User: The target is a toxin from Brevundimonas.

Target sequence: MARLRISKAARADMRAIFRQSAEMFGLSQADAYVADLHSAFDLIATFPQSGRESRKTEPPVRILPRKAHIILYASDDQGVLILRVRHAREDWLNDPLGHTADTGGEP

Starting antibody Fv, numbered sequentially along each chain: VH: QVQLVQSGAEVKKPGASVKVSCKASGYTFTDYYMHWVRQAPGQGLEWMGRIDPKNGDTKYAPRLQDRVTMTRDTSTSTVYMELSSLRSEDTAVYYCARHSSIGGFDYWGQGTTVTVSS VL: DVVMTQSPLSLPVTLGQPASISCKSSQSIDPDSIFNTLHWFQQRPGQSPRRLIYKIFERDSGVPDRFSGSGSGTDFTLKISRVEAEDVGVYYCMQSTGDSYTFGQGTRLEIK

In silico complex, binder last:
Amino acid sequence: MARLRISKAARADMRAIFRQSAEMFGLSQADAYVADLHSAFDLIATFPQSGRESRKTEPPVRILPRKAHIILYASDDQGVLILRVRHAREDWLNDPLGHTADTGGEP
Amino acid sequence: QVQLVQSGAEVKKPGASVKVSCKASGYTFTDYYMHWVRQAPGQGLEWMGRIDPKNGDTKYAPRLQDRVTMTRDTSTSTVYMELSSLRSEDTAVYYCARHSSIGGFDYWGQGTTVTVSS
Amino acid sequence: DVVMTQSPLSLPVTLGQPASISCKSSQSIDPDSIFNTLHWFQQRPGQSPRRLIYKIFERDSGVPDRFSGSGSGTDFTLKISRVEAEDVGVYYCMQSTGDSYTFGQGTRLEIK
Repeated sequence: MARLRISKAARADMRAIFRQSAEMFGLSQADAYVADLHSAFDLIATFPQSGRESRKTEPPVRILPRKAHIILYASDDQGVLILRVRHAREDWLNDPLGHTADTGGEP
Repeated sequence: QVQLVQSGAEVKKPGASVKVSCKASGYTFTDYYMHWVRQAPGQGLEWMGRIDPKNGDTKYAPRLQDRVTMTRDTSTSTVYMELSSLRSEDTAVYYCARHSSIGGFDYWGQGTTVTVSS
Repeated sequence: DVVMTQSPLSLPVTLGQPASISCKSSQSIDPDSIFNTLHWFQQRPGQSPRRLIYKIFERDSGVPDRFSGSGSGTDFTLKISRVEAEDVGVYYCMQSTGDSYTFGQGTRLEIK
């Protein structure tokens, strides 16, 4: 079982997701949504190869869609690091496959 | 455990070439990029380039791209760095370093001293 | 090309006191970026470098919590809250830009 870590940036993403969800849909729905994202992190820790690998970044990253968000992570022999949790639609310009992953920076 | 073991020290004359090897063990060789970094005596670290061992694709530092060639042999899990037209300023310790998927260079070889003297 | 400037280049410190090493980049780094980022390495006397901090903030496994990384934009800092004898060595920052890698000049930390 791979060790799971959540980066500082990803922890900030999760807090922002909770705040926005609570404002829009109430605390109960915000709790359920964040709990579902954490269950996806546990799935990644169990099956690190679950997400699609993008080799357009250096180093490559893995991408797992979950509901309205995209989970960006990396894994190696030390475990799994959750890098970011981005909103798929509102963060289109920052999507690593759309803008950053398609750079000429071949690994 | 992950290990990167480099070939032994070399003494060369100006104008010659040197080829340093880095043998990887303890992990899936083709899953991680390999970098070469050198350090002249009393100086800092200089990135030379990297190779994707899966397909052999390379990127080199612009200052060195005319003289450096990196290759790999997947059957022996070994990366090679060849530097041609050697000069005295190429005297340095040469390191291989594995590119972590999480970020940065997580394992380094022991270093190979290359001395270029007339 | 990216230029990384470290300061100070020499840092004598009394045991138990804090130390701070600055790294300035000629190219801005967004801490939210996945591919443009900055790492810190330590090289003890006579040894190969080792990773200390990756992706600006993240402490490597086995690195004591007295080490921390911070910064954004072009200004980055490695802090040691209480220097110990084993911290003697040279510290390097390195910026990764997706297809090139640039080290700072190094900061030599010594016990005075």

Reply: Every structure and binding outcome here comes from computation, not from experiment.

User: With H: and L: marking the antibody chains and target residues left unprefixed, what does L:Y54F/L:F57Y do?

Reply: Framework residue L:Y54 hydrogen-bonds to R5 and rests against L81, while L:F57 in CDR-L2 lies against K8. The mutant is a better predicted binder and becomes the template. L:F54 now packs against R5, and L:Y57 keeps the K8 contact. One ring loses a hydroxyl as the other gains one, so this pair alone cannot show which matters.

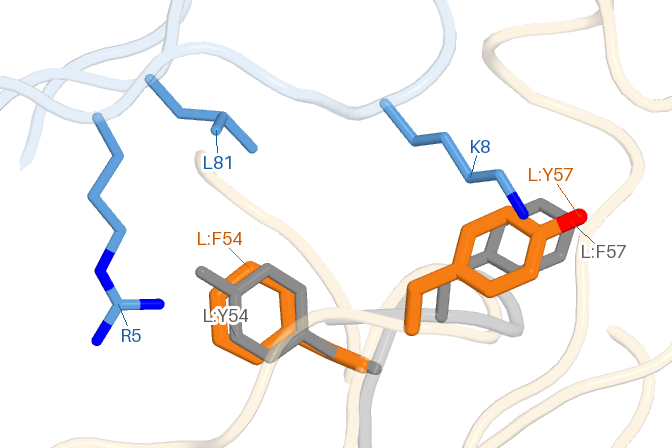
L:Y54F/L:F57Y near R5, K8 and L81, with old side chains gray, new ones orange and target residues blue. Only one of the repeated predictions is pictured each time, with dashes for its possible hydrogen bonds; a bond that most other predictions lack is treated as absent in the text.

User: What about H:R98Q?

Reply: H:R98 in CDR-H3 forms a salt bridge with D77. Computed binding goes down sharply, so the template stays. The mutant has no reliable pose, but neutral glutamine cannot keep the salt bridge, and a positive charge probably matters beside the acidic D76 and D77.

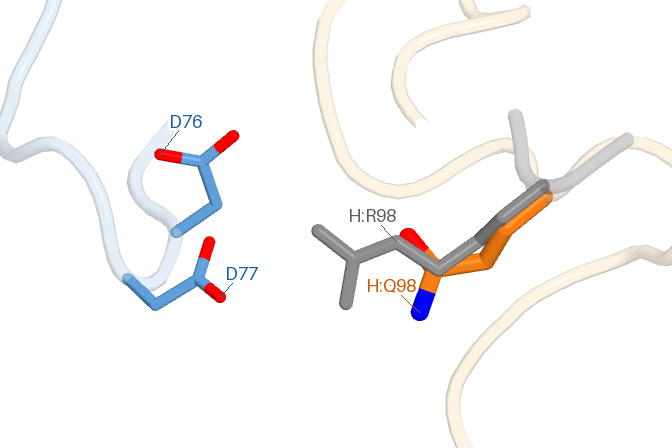
H:R98Q overlaid on the template's pose, with D76 and D77.

User: How does H:R50T/H:H99Y fare?

Reply: H:R50 in CDR-H2 pairs with the charge of E58, and H:H99 in CDR-H3 sits against P59. This is a large predicted loss, and neither change is kept. The complex is too uncertain to assign new contacts. Removing the salt bridge is a plausible cause, though the bulkier tyrosine could also contribute.

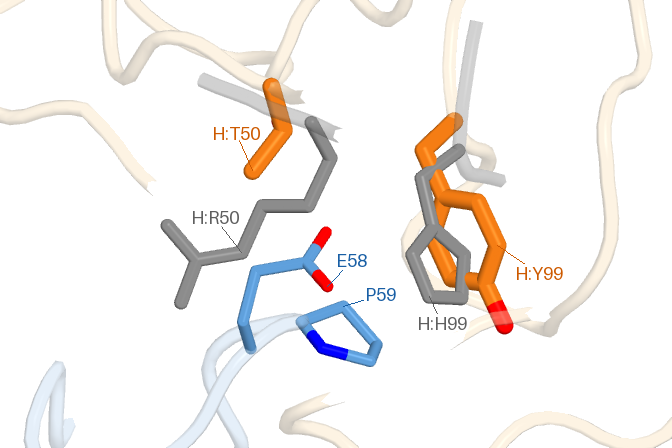
H:R50T/H:H99Y beside E58 and P59.

User: What happens with L:F54E?

Reply: L:F54 leans on R5. With glutamate, the modelled interaction gets weaker, so phenylalanine stays. L:E54 makes a salt bridge with R5 and touches L81, but the pose shifts. Among other rearrangements, H:I102 trades D76 and L81 for L83, and H:Y32 leaves D76. The new charge pair apparently fails to repay the disturbed packing.

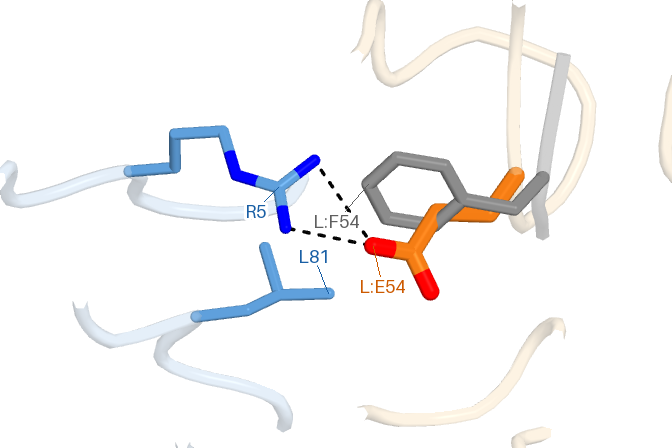
L:F54E with R5 and L81.

User: And L:E58L?

Reply: L:E58 in CDR-L2 only grazes the stretch from R5 to K8. The change brings a large predicted gain and enters the template. L:L58 packs against L81, although L:F54 loses its packing on R5. Leucine probably suits this spot because it covers a hydrophobic target side chain, whereas glutamate is costly to shield from water without a firm partner.

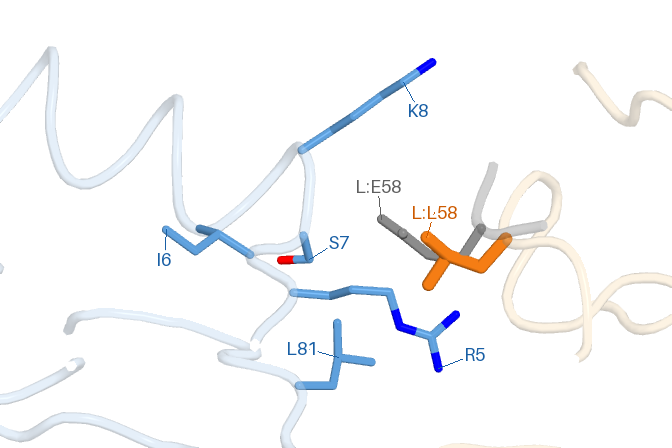
L:E58L with R5, I6, S7, K8 and L81.

User: What does H:K54Y/H:K59H do?

Reply: In CDR-H2, H:K54 lies against R55 despite their like charges, and H:K59 brushes E58. The mutant is a poorer predicted binder, so both lysines remain. H:Y54 still contacts R55, H:H59 has no stable partner, and L:D30 loses contact with L97. Losing a positive charge near E58 may outweigh any relief from repulsion, but the two effects are not separated.

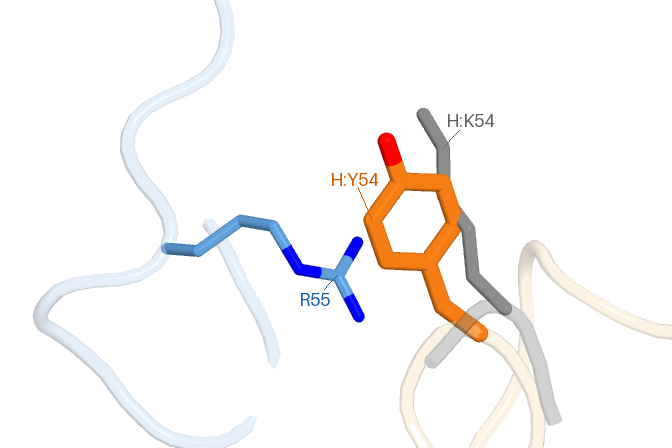
H:K54Y next to R55.

User: What if L:Y57F restores the original ring?

Reply: L:Y57 rests against K8. Removing its hydroxyl is expected to reduce affinity, and the template keeps tyrosine. L:F57 still meets K8 and L:F54 regains R5, but packing is lost between H:Y33 and P60 and between H:R50 and E58. The hydroxyl seems useful, although the local contacts here do not show why.

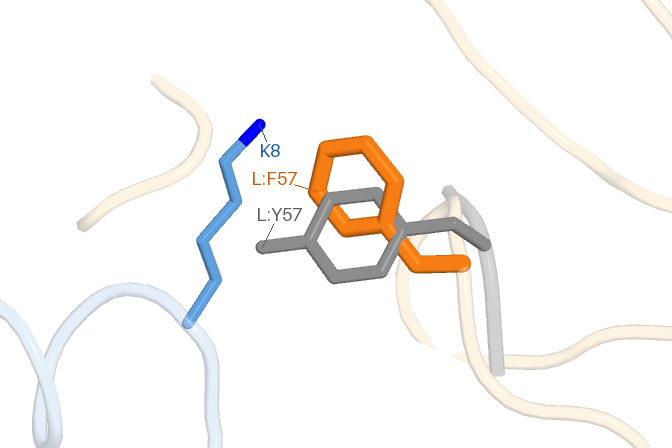
L:Y57F next to K8.

User: How about L:F35R/L:F54H?

Reply: L:F35 in CDR-L1 packs against T57 and P96, while L:F54 only skims R5 and L81. The modelled interaction gets much weaker, and the pair is dropped. L:R35 finds no lasting contact, and L:H54 hydrogen-bonds to R5. L:D32 gains a salt bridge with R84 but leaves A9, and the backbone bond from L:R59 to R5 disappears. Lost aromatic packing is a likely cause, though either change could be responsible.

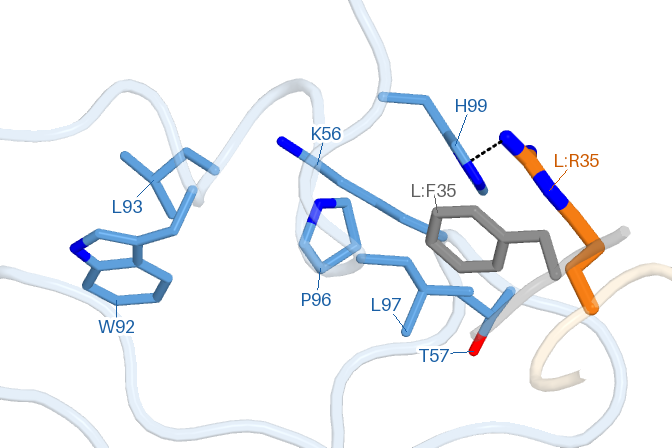
L:F35R amid target residues including T57, P96, L97 and H99.

User: What comes of H:D52E/L:R59L?

Reply: H:D52 in CDR-H2 forms a salt bridge with R55, and L:R59 in CDR-L2 hydrogen-bonds to R5 through its backbone. Computed binding goes up, making this the template. Both interactions survive. H:Y32 gains a hydrogen bond to the D77 backbone, H:I102 reaches V80, and L:I34 exchanges R84 for T57. H:K54 also no longer crowds R55. The longer glutamate may hold R55 away from that lysine, but the leucine could share the credit.

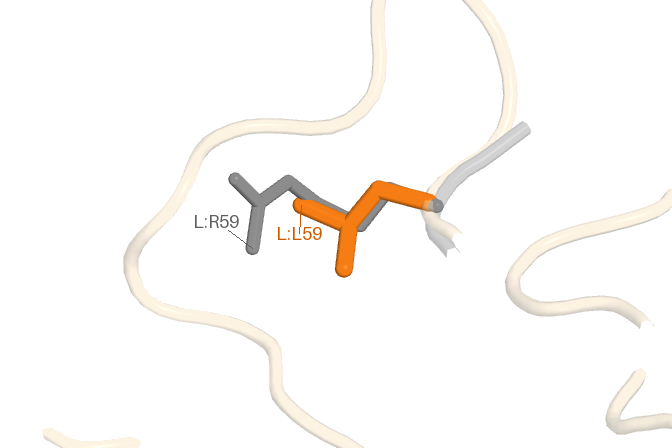
L:R59L, with no target residue near enough to be drawn.

User: And the reversions H:E52D/L:F54Y?

Reply: H:E52 pairs with R55, and L:F54 lies against R5. The result is a predicted loss, so the template holds. H:D52 keeps the salt bridge and L:Y54 hydrogen-bonds to R5, but H:K54 is back beside R55, and the H:Y32 bond to D77 and the L:I34 contact with T57 vanish. This fits a benefit from glutamate's extra reach without isolating it.

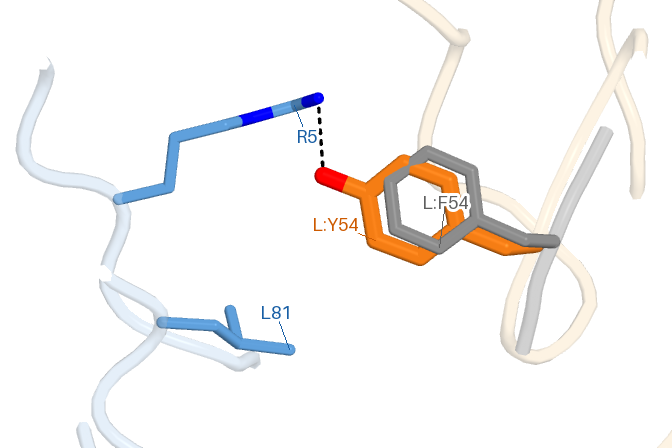
L:F54Y with R5 and L81.

User: What does H:R50Y/L:Y57E do?

Reply: H:R50 makes its salt bridge with E58, while L:Y57 packs against K8 and hydrogen-bonds to its backbone. This mutant is a far poorer predicted binder and is set aside. H:Y50 hardly reaches E58, L:E57 pairs with R11, and the pose shifts. H:K59 also loses the salt bridge it makes with E58 in the template. Depriving E58 of both positive partners probably hurts, as may losing the ring at K8.

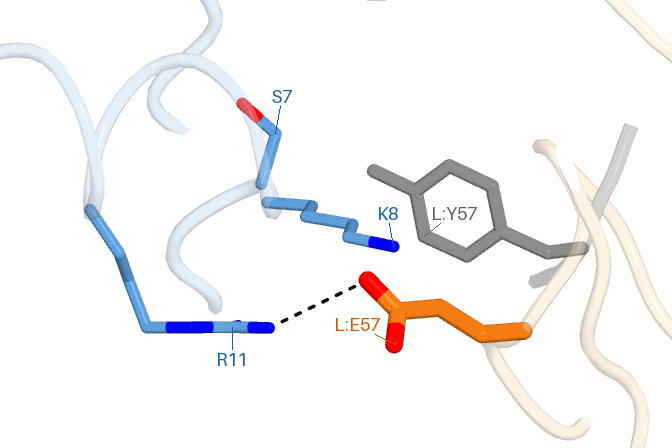
L:Y57E with S7, K8 and R11.

User: How does L:D60S compare?

Reply: L:D60 in CDR-L2 has only a glancing contact with Q78. Computed binding is essentially unchanged, and the template keeps aspartate. L:S60 makes no persistent contact, which suggests that this peripheral position contributes little.

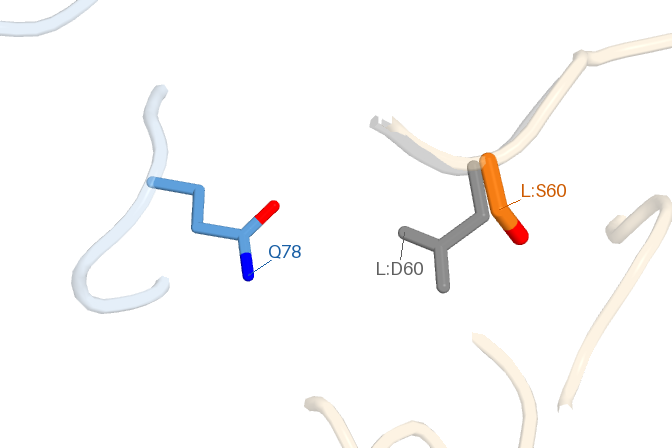
L:D60S near Q78.

User: What about H:D31Y/H:R50H?

Reply: H:D31 in CDR-H1 has no regular target partner, while H:R50 pairs with E58. The changes are expected to reduce affinity greatly and are not kept. H:Y31 just brushes Q49, H:H50 touches and hydrogen-bonds to E58, and L:I34 loses T57. Shorter, mostly neutral histidine seems a poor substitute for arginine. Each H:R50 replacement accompanies a large predicted loss, though always alongside another change.

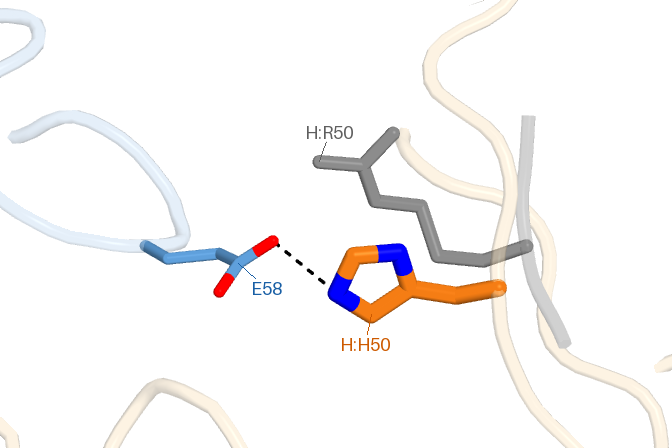
H:R50H beside E58.

User: What happens with H:I102V?

Reply: H:I102 in CDR-H3 nestles among A74, S75, D76, V80 and L81. The modelled interaction is about as strong as before, and isoleucine stays. Valine, one carbon smaller, retains all these contacts except V80, so a branched hydrophobic side chain of either size appears sufficient.

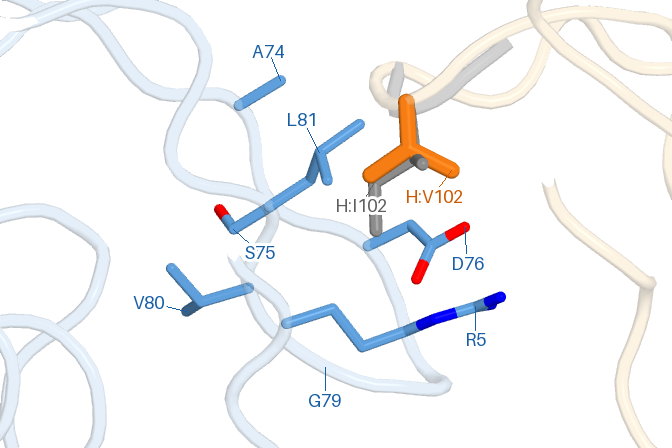
H:I102V amid target residues including A74, S75, D76, V80 and L81.

User: And L:I34T/L:F35R?

Reply: In CDR-L1, L:I34 contacts T57, L83 and T100, and L:F35 lies against T57 and the target's H99. Computed binding goes down steeply, leaving the template as it is. L:T34 merely grazes L83, as L:R35 does L97. This patch probably needs nonpolar bulk, which small polar threonine and charged arginine supply poorly.

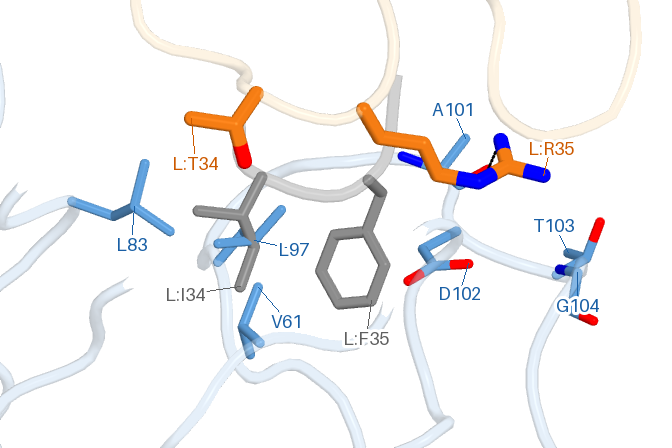
L:I34T/L:F35R with target residues including V61, L83 and L97.

User: What does L:I34L/L:Y57E do?

Reply: L:I34 sits against T57, L83 and T100, and L:Y57 holds K8 through packing and a hydrogen bond to its backbone. The pair gives a predicted loss and is not adopted. L:L34 keeps T57 and L83 and swaps T100 for W92. L:E57 touches K8 and forms a salt bridge with it, but the backbone bond is gone, and H:I102 loses V80. The charge pair may be worth less than tyrosine's interactions, though leucine's different shape could also matter.

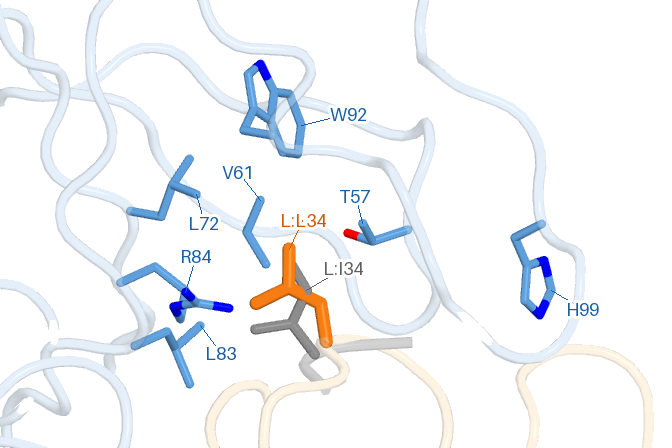
L:I34L with target residues including T57, L83 and W92.

User: Which design is best overall?

Reply: It is the template carrying H:D52E/L:Y54F/L:F57Y/L:E58L/L:R59L, a far better predicted binder than the start, with a confidently modelled interface.

Its sequence: VH: QVQLVQSGAEVKKPGASVKVSCKASGYTFTDYYMHWVRQAPGQGLEWMGRIEPKNGDTKYAPRLQDRVTMTRDTSTSTVYMELSSLRSEDTAVYYCARHSSIGGFDYWGQGTTVTVSS VL: DVVMTQSPLSLPVTLGQPASISCKSSQSIDPDSIFNTLHWFQQRPGQSPRRLIFKIYLLDSGVPDRFSGSGSGTDFTLKISRVEAEDVGVYYCMQSTGDSYTFGQGTRLEIK

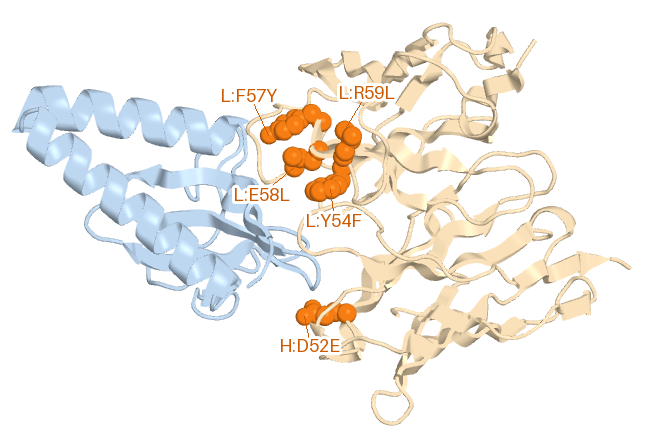
The whole final complex, with the target pale blue, the binder pale orange and side chains that differ from the start as orange spheres.

User: What does this target want from a binder?

Reply: On the heavy chain, the predictions favor charges that complement the target's loops: arginine at H:98 for D77, H:R50 and H:K59 for E58, and an acid at H:52, possibly best as glutamate, for R55. At H:102, either isoleucine or valine covers the patch around A74 and L81.

On the light chain, they favor hydrophobic and aromatic packing. Leucine at L:58, against L81, gives the clearest predicted gain. Single changes also support tyrosine over phenylalanine at L:57, beside K8, and phenylalanine over glutamate at L:54, beside R5. Paired changes suggest keeping nonpolar bulk at L:34 and L:35, near T57 and L83. L:59 binds through its backbone and accepts leucine, while L:60 seems to matter little.

The predictions argue against removing the positive partners of E58 and D77, and against trading ring contacts for polar ones. Mutants with new salt bridges to R5, K8 or R11 are all poorer predicted binders, so an added charge pair has to be weighed against the contacts it displaces.